Matching Charge and Grease on a Small Helical Protein: An Antibody Against an Aureimonas Carrier Domain

A binder for this site has to solve two chemical problems at once. The target, a carrier domain-containing protein from Aureimonas, offers a greasy helical face built from F39, V42, L46, A47 and A50. Around it stand charged residues: the acids D15, E18 and E49, and the base R43. Greasy side chains must cover the first part, and charged ones must find partners in the second. Structures and outcomes alike are computed by a model; no experiment has confirmed any of them.

Target sequence: MNDVTLDAIIQLVADVLEIPAGDLGPDTQGVDLAAWDSFGQVRIVLAAEAQFGVSLTMGEIETAGSIQGLFAAVQAAASRQGRQ

The binder is an antibody Fv with a heavy and a light chain, each numbered sequentially from its first residue. In the starting model, heavy I52, F55 and L57 cover F39 and V42 of the target, heavy F101 and L102 reach L46 and A47, heavy R30 pairs with E49, heavy E99 with R43, and light R32 with E18.

Starting design: VH: QVQLQQSGAELVKPGASVKISCKASGYDIRGLIINWVKQRPGKGLEWIGQIIFGFGLTNYNGKFKGKATLTADKSSSTAYMQFSSLTSEDSAVYFCARENFLRPGMIDYWGQGTTLTVSS VL: DIQMTQTTSSLSASLGDRVSISCRASQDIKNRVNWYQQKPDGTVKLLIHYTSRLHSGVPSRFSGSGFGTDYSLTITNLEQEDIATYFCQQYYSSPFTFGAGTKLEIK

In silico complex, binder last:
């Protein structure tokens, strides 16, 4: 399993939302981006699950509305599945 | 190879309701996004709205809010579009089409279309 | 709503020709343009996404370009199967909107 990195998360979000990766940073909040609406959030979650081979819980999805939140959620899901 | 199979043609009277179905196969339903598009004869395409299976999330063109209702049944892999209070302006071909969840607005697989005729 | 204008409603060309179909947006749409083909039997297929990216399975004789408000679809080496109506679509903002279509006929 490839390590989840913050840069990989940033690139994933940039690709899904079709915005330049340079416009995103570790502190970027979804609420500050028009493209990161409810549909955008679901697309980002589905893309992250596909790319990192994880399944996010509802709790993890609820916290994944920012770059840091998504990074943490994917890391938590990867760790939880690794114990299985 | 996604396949979308729509219900057959409908002939209805003004004021009636109709429900058009769109059954998806050959695809993992978890992230399926279905768009609905209207085409009147000799006219362009008009986007009605979209629905994501499993999340109950919908987005409507404001012109169709209150007119169209989008639903989805995950267990049968079927999306539905219901129209109410039909008029002759609703006579058209209606498409369901899958939107790629990685690329917003990219509607890459289309159903065959359902012809709706509203006639007195 | 963002208006997408295809000023040419129909276009006649010969087999082997090169044609271009124009589409203009009512505002800058940041390259969020897709192109669709509708065959005479009514079937619809995606050709191009994000202005110029060729969709899987689409022949390389199709290409797209554009910037800002002005976009185009180019078809080279026209074949009989290219008889269809071509639509541009913006996905920059909701609602998604389409051009009125350009019908291509082969002489």
């Amino acid at each position: 399993m490839n390590d989840v990195t913050l840069d990989a998360i940033i690139q994933l979000v940039a690709d899904v939302l079709e915005i330049p990766a340079g416009d995103l940073g570790p502190d970027t909040q979804g609420v500050d981006l028009a493209a990161w609406d409810s549909f955008g959030q679901v697309r980002i979650v589905l893309a992250a699950e596909a790319q990192f081979g994880v399944s996010l819980t509802m709790g993890e999805i609820e916290t994944a509305g920012s770059i840091q939140g998504l990074f943490a959620a994917v890391q938590a899901a990867a760790s939880r599945q690794g114990r299985q | 190879q996604v396949q979308l199979q729509q219900s057959g043609a409908e002939l209805v009277k003004p004021g009636a309701s109709v429900k058009i179905s769109c059954k998806a196969s050959g695809y993992d339903i978890r992230g399926l996004i279905i768009n609905w598009v209207k085409q009147r004869p000799g006219k362009g395409l008009e986007w009605i709205g979209q629905i994501i299976f499993g999340f109950g999330l919908t987005n409507y063109n404001g012109k169709f809010k209150g007119k169209a209702t989008l639903t989805a049944d995950k267990s049968s892999s079927t999306a539905y579009m219901q129209f109410s209070s039909l008029t002759s302006e609703d006579s058209a071909v209606y498409f369901c089409a899958r939107e790629n969840f990685l690329r917003p607005g990219m509607i890459d697989y289309w159903g065959q279309g359902t012809t709706l005729t509203v006639s007195s | 709503d963002i208006q997408m204008t295809q000023t040419t409603s129909s276009l006649s060309a010969s087999l082997g020709d090169r044609v271009s179909i124009s589409c203009r947006a009512s505002q800058d749409i940041k390259n969020r343009v897709n192109w669709y083909q509708q065959k005479p039997d009514g079937t619809v297929k995606l050709l191009i996404h994000y202005t110029s990216r060729l969709h899987s399975g689409v022949p390389s004789r199709f290409s797209g370009s554009g910037f800002g408000t002005d976009y185009s679809l180019t078809i080279t080496n026209l074949e009989q199967e290219d008889i269809a109506t071509y639509f541009c679509q913006q996905y920059y903002s909701s609602p998604f909107t389409f051009g009125a279509g350009t019908k291509l006929e082969i002489k």

1. The first mutant changes G to D at heavy position 56, in CDR-H2. The glycine has no steady contact with the target. Think of this replacement as a predicted neutral edit for binding, so the starting design remains the best so far. The new D56 finds no steady partner either, which probably explains why its added charge matters so little.

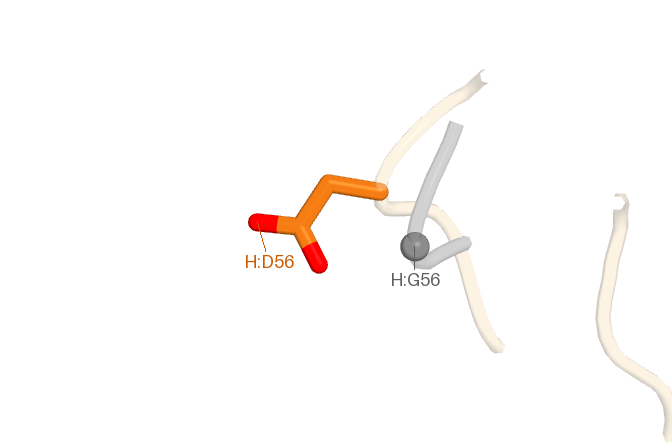
Close-up of G to D at heavy position 56, old side chain gray and new one orange, with no target residue (blue in these close-ups) near enough to be drawn. In every panel, a dashed line is a polar contact in that particular model; the discussion ignores those that don't recur across predictions.

2. Three heavy-chain replacements come together: F to I at position 53, G to S at position 54 and P to K at position 104. F53 and G54 make no steady contact, while P104, in CDR-H3, rests against target R43. The triple mutant, set against the starting design, is a stronger binder of the target by prediction, and becomes the best design so far. Yet I53 and S54 still touch nothing steadily, and K104 only grazes R43. The contacts do not explain the gain; a positive charge facing a surface with acids nearby may help, but the three edits are not separated.

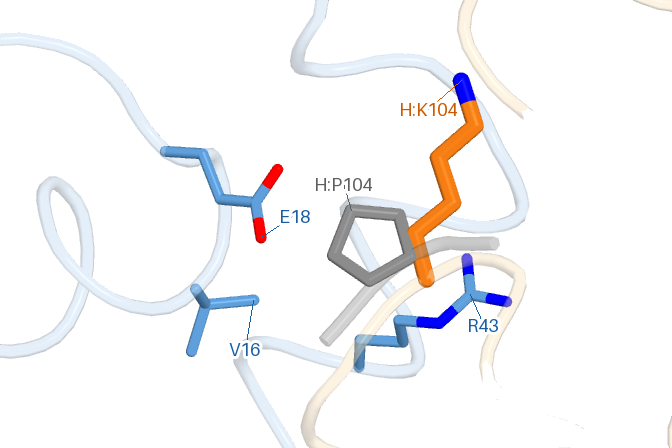
Close-up of P to K at heavy position 104, with target residues V16, E18 and R43.

3. Next, R becomes K at heavy position 103, in CDR-H3. The arginine sits lightly against target D15 and E18. Entry note: the lysine mutant is predicted to bind the target about as tightly as the best design so far, which is kept. K103 makes only a light contact, now with R43. Both side chains are positive and neither is firmly engaged here, so little is likely to be lost or gained.

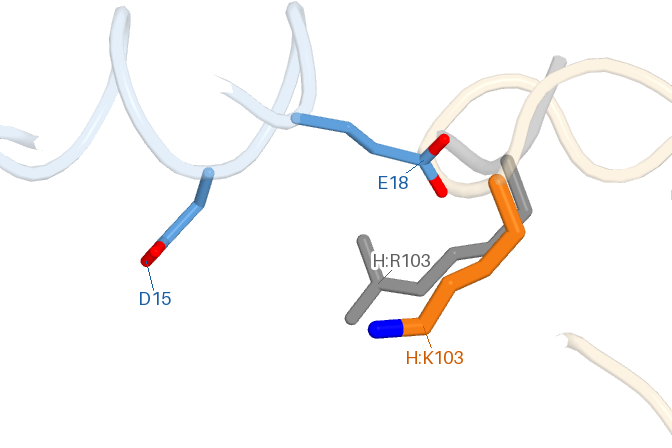
Close-up of R to K at heavy position 103, with target residues D15 and E18.

4. The following mutant carries F to Y at heavy position 101. F101 lays its ring against target L46, and its backbone hydrogen-bonds to R43. Bottom line on this replacement: predicted binding is unaffected, and the best design so far stands. Y101 keeps both contacts. The two side chains are both aromatic and similar in size, which probably makes them interchangeable at this spot.

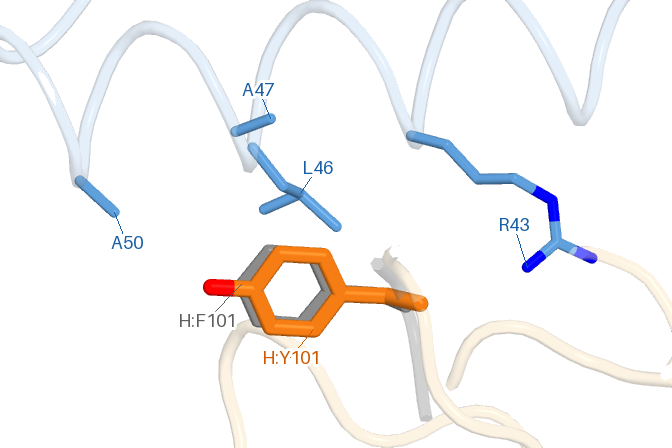
Close-up of F to Y at heavy position 101, with target residues R43, L46, A47 and A50.

5. Now three replacements arrive at once: R to Y at heavy position 30, F to L at heavy position 101 and Y to N at light position 50. R30 forms a salt bridge with target E49 and leans on L46, F101 covers L46, and light Y50 lightly meets E18. Think of the combination as a predicted downgrade to binding; it is not carried forward. Y30 keeps a hydrogen bond to E49 but not the salt bridge, L101 still covers L46 and adds A47, and light N50 has no steady contact. The lost charge pair is a likely contributor, though no single edit can be blamed.

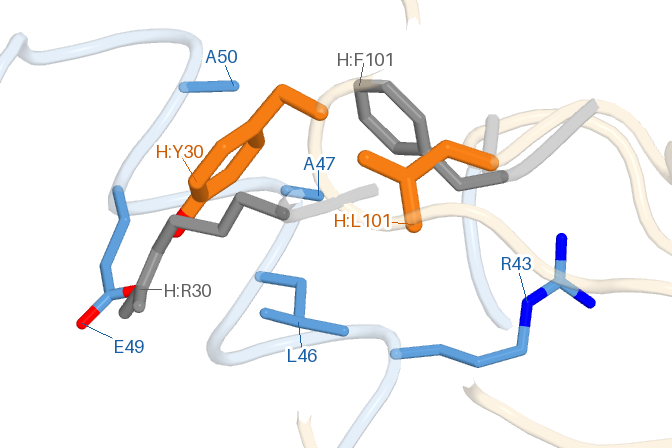
Close-up of R to Y at heavy position 30 and F to L at heavy position 101, the old binder laid onto the new pose, with target residues R43, L46, A47, E49 and A50.

6. Another trio trades one greasy side chain for another: I to L at heavy position 52, L to F at heavy position 57 and F to I at heavy position 101. I52 covers target F39 and V42, L57 covers S38 and F39, and F101 covers L46. This mutant, set against the best design so far, is predicted to be an equivalent binder of the target, so nothing changes hands. L52 holds the same contacts, F57 adds V42, and I101 adds R43. The surface seems to accept different nonpolar shapes here, at least in this combination.

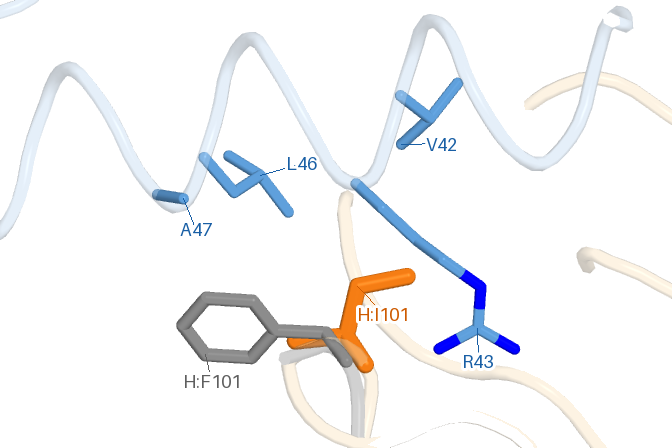
Close-up of F to I at heavy position 101, with target residues V42, R43, L46 and A47.

7. K104, gained in the second mutant, is changed to R. The lysine only skims target R43. Entry note: the arginine mutant is predicted to bind the target about as tightly as the best design so far, and is set aside. R104 skims R43 in the same way. The positive charge is preserved, which fits the lack of change.

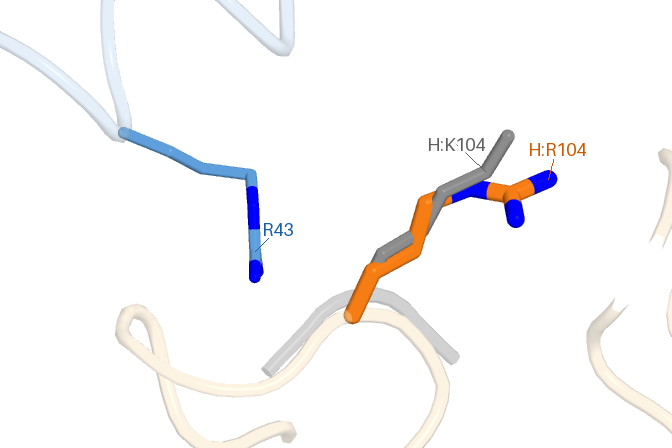
Close-up of K to R at heavy position 104, with target residue R43.

8. Attention moves to the light chain, with Y to R at position 91, in CDR-L3. In the best design so far, Y91 makes slight contact with target E18. Bottom line on this replacement: improved binding, as predicted, and a new best design. R91 forms a salt bridge with E18. A positive side chain facing an acid is the likely reason, and since this edit stands alone, the gain belongs to it.

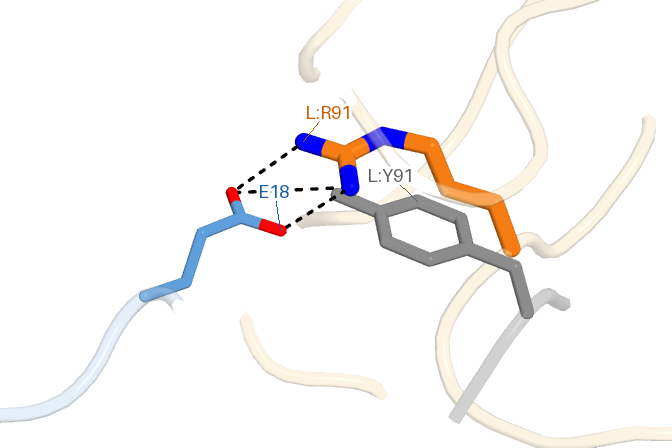
Close-up of Y to R at light position 91, with target residue E18.

9. Three replacements follow: F to Y at heavy position 55, T to L at heavy position 58 and R to S at light position 32. F55 covers target V42 and I61, T58 is just in reach of F39, and light R32 holds a salt bridge with E18. Think of the set as a predicted downgrade to binding; the best design so far is unchanged. Y55 loses I61, L58 gains nothing, and S32 only grazes E18. Losing the charge pair probably hurts, but the edits are not separated.

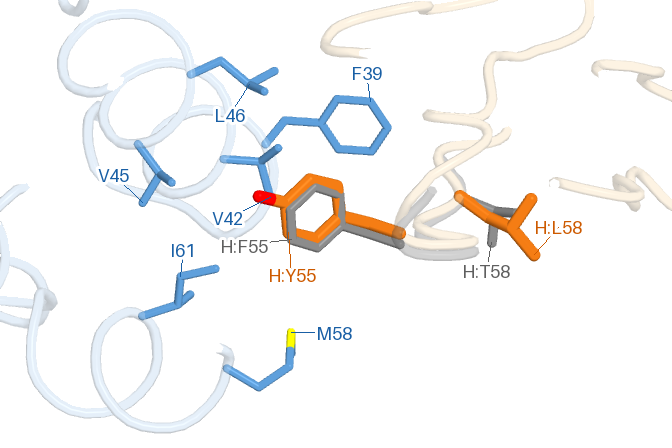
Close-up of F to Y at heavy position 55 and T to L at heavy position 58, with target residues F39, V42, V45, L46, M58 and I61.

10. This mutant combines R to K at heavy position 103, K to D at heavy position 104 and R to H at light position 91. In the current best design, R103 is firmly engaged with target D15 through a salt bridge, K104 lies against R43, and light R91 pairs with E18. The mutant, set against that design, is predicted to be a far weaker binder, and is dropped. The model gives no trustworthy placement for the new side chains. All three edits weaken or remove positive character near acids, a plausible cause that cannot be assigned to any one of them.

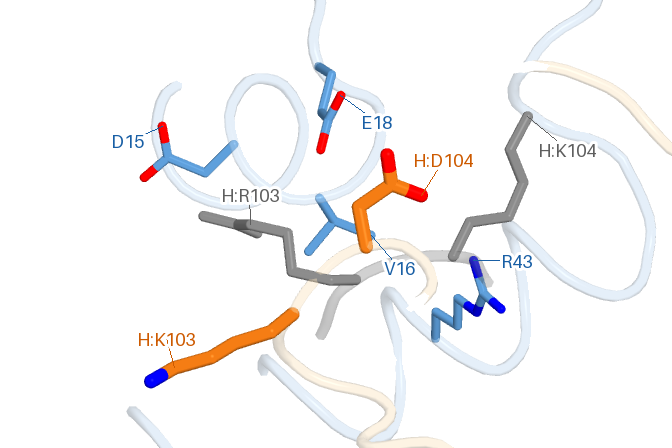
Close-up of R to K at heavy position 103 and K to D at heavy position 104, with target residues D15, V16, E18 and R43.

11. Heavy R103 is then changed alone, to L. The arginine makes a salt bridge with target D15 and a hydrogen bond to its backbone. Entry note: the leucine mutant is predicted to bind the target far less tightly than the best design so far, which stays. L103 has no steady contact. An uncharged side chain cannot pair with D15, and that is the likely reason.

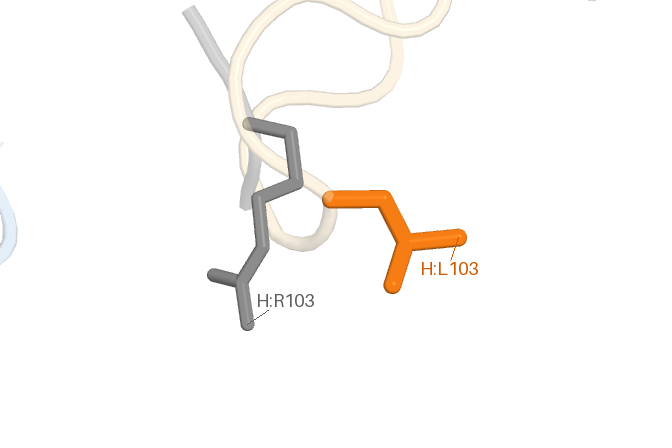
Close-up of R to L at heavy position 103, the old binder laid onto the new pose, with no target residue near enough to be drawn.

12. Here I becomes S at heavy position 33, Q becomes M at heavy position 50 and R becomes N at light position 91. I33 lightly meets target F39 and R43, Q50 lies on F39, and light R91 pairs with E18. Bottom line on the trio: much poorer binding, by prediction, and no change to the best design so far. The new contacts cannot be read reliably. Asparagine carries no charge to offer E18, which may contribute, but the shares of the three remain unknown.

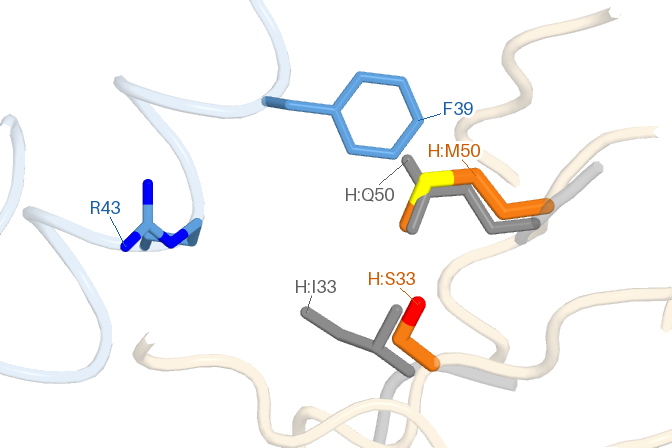
Close-up of I to S at heavy position 33 and Q to M at heavy position 50, with target residues F39 and R43.

13. The next trio is I to E at heavy position 52, N to Y at heavy position 59 and K to Q at heavy position 104. I52 covers target F39 and V42, N59 lies on F39, and K104 on R43. Think of this combination as a large predicted downgrade to binding; it goes no further. E52 and Y59 keep their neighbors, and Q104 gains contacts with V16 and L17. But the salt bridges of heavy R30, heavy R103 and light R91 all disappear. Those losses probably outweigh the gains, whichever edit sets them off.

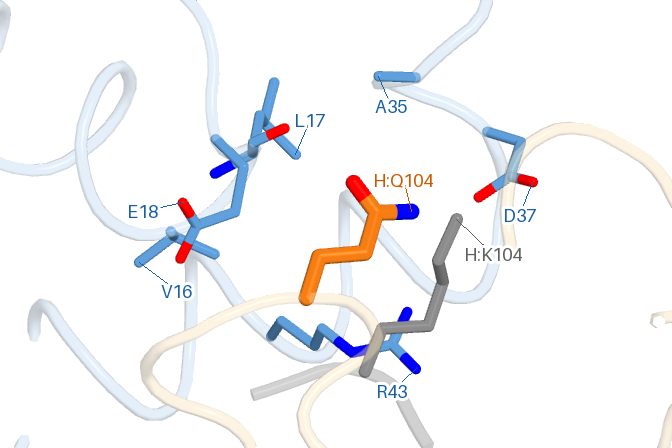
Close-up of K to Q at heavy position 104, with target residues V16, L17, E18, A35, D37 and R43.

14. Three more heavy-chain replacements are tested together: I to R at position 52, L to F at position 102 and G to I at position 105. I52 covers target F39 and V42, L102 sits on A47, and G105 just reaches R43. The mutant, set against the best design so far, is predicted to be a far weaker binder of the target, so that design is retained. No reliable contacts emerge for the new residues. Placing a charge at 52 or more bulk at 102 and 105 could each be at fault.

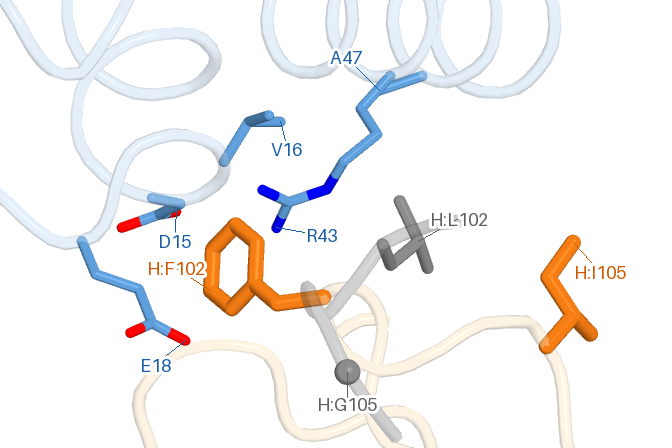
Close-up of L to F at heavy position 102 and G to I at heavy position 105, with target residues D15, V16, E18, R43 and A47.

15. Heavy L102 is now replaced alone, by I. The leucine rests on target A47. Entry note: the isoleucine mutant is predicted to bind the target far less tightly than the best design so far, which holds its place. The model does not place I102 with confidence, so the contacts do not explain the drop. The two residues are equally greasy, so the difference may lie in shape.

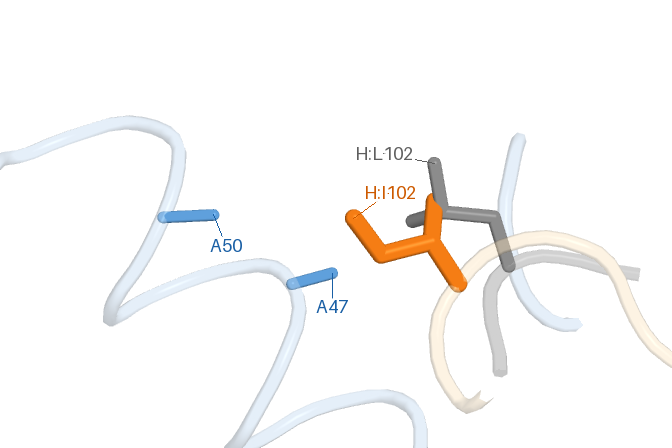
Close-up of L to I at heavy position 102, with target residues A47 and A50.

16. This trio joins I to L at heavy position 52, N to T at heavy position 59 and F to E at heavy position 101. I52 covers target F39 and V42, N59 lies on F39, and F101 covers L46. Bottom line on the set: much poorer binding is expected, and the best design so far is kept. L52 holds its contacts, T59 only brushes F39, and E101 keeps the backbone bond to R43 but loses L46. A charged side chain suits greasy L46 poorly, a likely but unisolated cause.

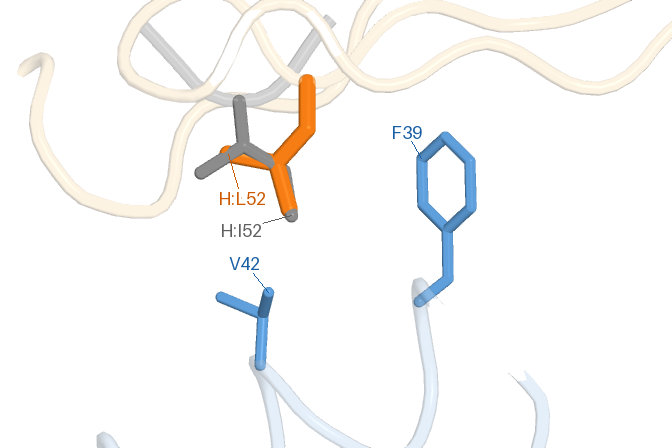
Close-up of I to L at heavy position 52, with target residues F39 and V42.

17. Last comes G to R at heavy position 31, in CDR-H1. The glycine just meets target L46. Think of this replacement as a predicted upgrade to binding, and the mutant becomes the new best. R31 lies against A50, and the neighboring F101 now reaches A50 too. The longer side chain probably covers surface that glycine, with none, leaves open.

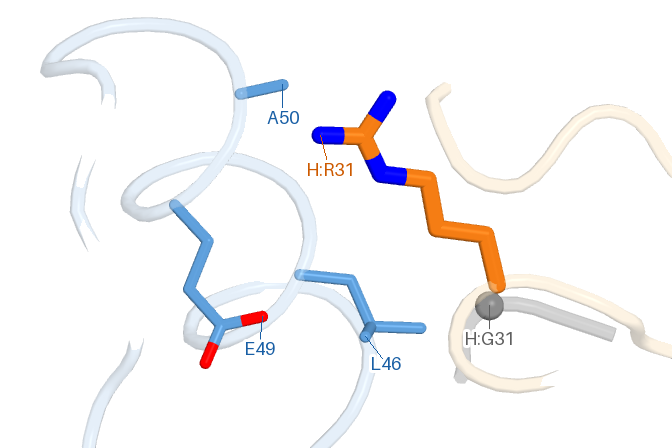
Close-up of G to R at heavy position 31, with target residues L46, E49 and A50.

This last mutant is the best design overall. It carries I53, S54, K104 and R31 in the heavy chain and R91 in the light chain, and is predicted to bind far more strongly than the starting design.

Final design: VH: QVQLQQSGAELVKPGASVKISCKASGYDIRRLIINWVKQRPGKGLEWIGQIIISFGLTNYNGKFKGKATLTADKSSSTAYMQFSSLTSEDSAVYFCARENFLRKGMIDYWGQGTTLTVSS VL: DIQMTQTTSSLSASLGDRVSISCRASQDIKNRVNWYQQKPDGTVKLLIHYTSRLHSGVPSRFSGSGFGTDYSLTITNLEQEDIATYFCQQRYSSPFTFGAGTKLEIK

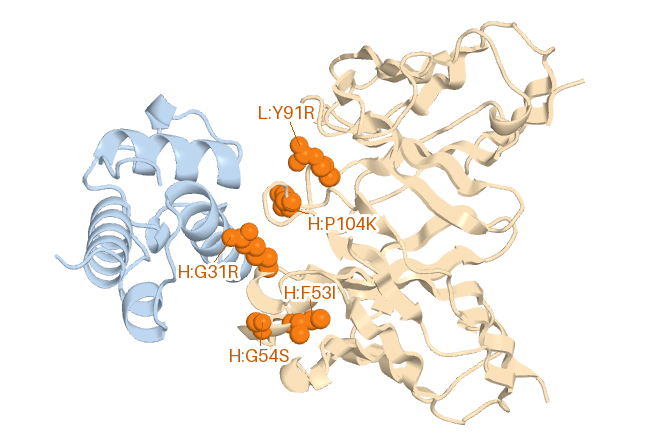
The whole final complex, target pale blue and binder pale orange, with the side chains that differ from the start shown as orange spheres.

What this target wants, as the predictions favor it, is positive charge around a greasy center. Light R91 and heavy R103 have the clearest support, pairing with E18 and D15: gaining the first helps on its own, and replacing the second with leucine costs a great deal. Lysine at 103 is neutral while the arginine is loosely held, and is untested alone after that. Heavy R30 facing E49 and light R32 facing E18 look valuable too, though they are lost only in mixed mutants. At heavy 104, lysine and arginine are equivalent, while D and Q appear only in combinations that fail badly in the model.

In the center, heavy L102 over A47 is strikingly particular, as even isoleucine is predicted to do far worse. Heavy 101 wants a nonpolar or aromatic side chain over L46; tyrosine matches phenylalanine there. Heavy 52 and 57 favor greasy residues against F39 and V42, and arginine at heavy 31 adds cover on A50. Heavy 56 seems indifferent to an added acid. The predictions advise against giving up positive charges that face D15, E18 or E49, and, more tentatively, against placing charge at heavy 52 or 101.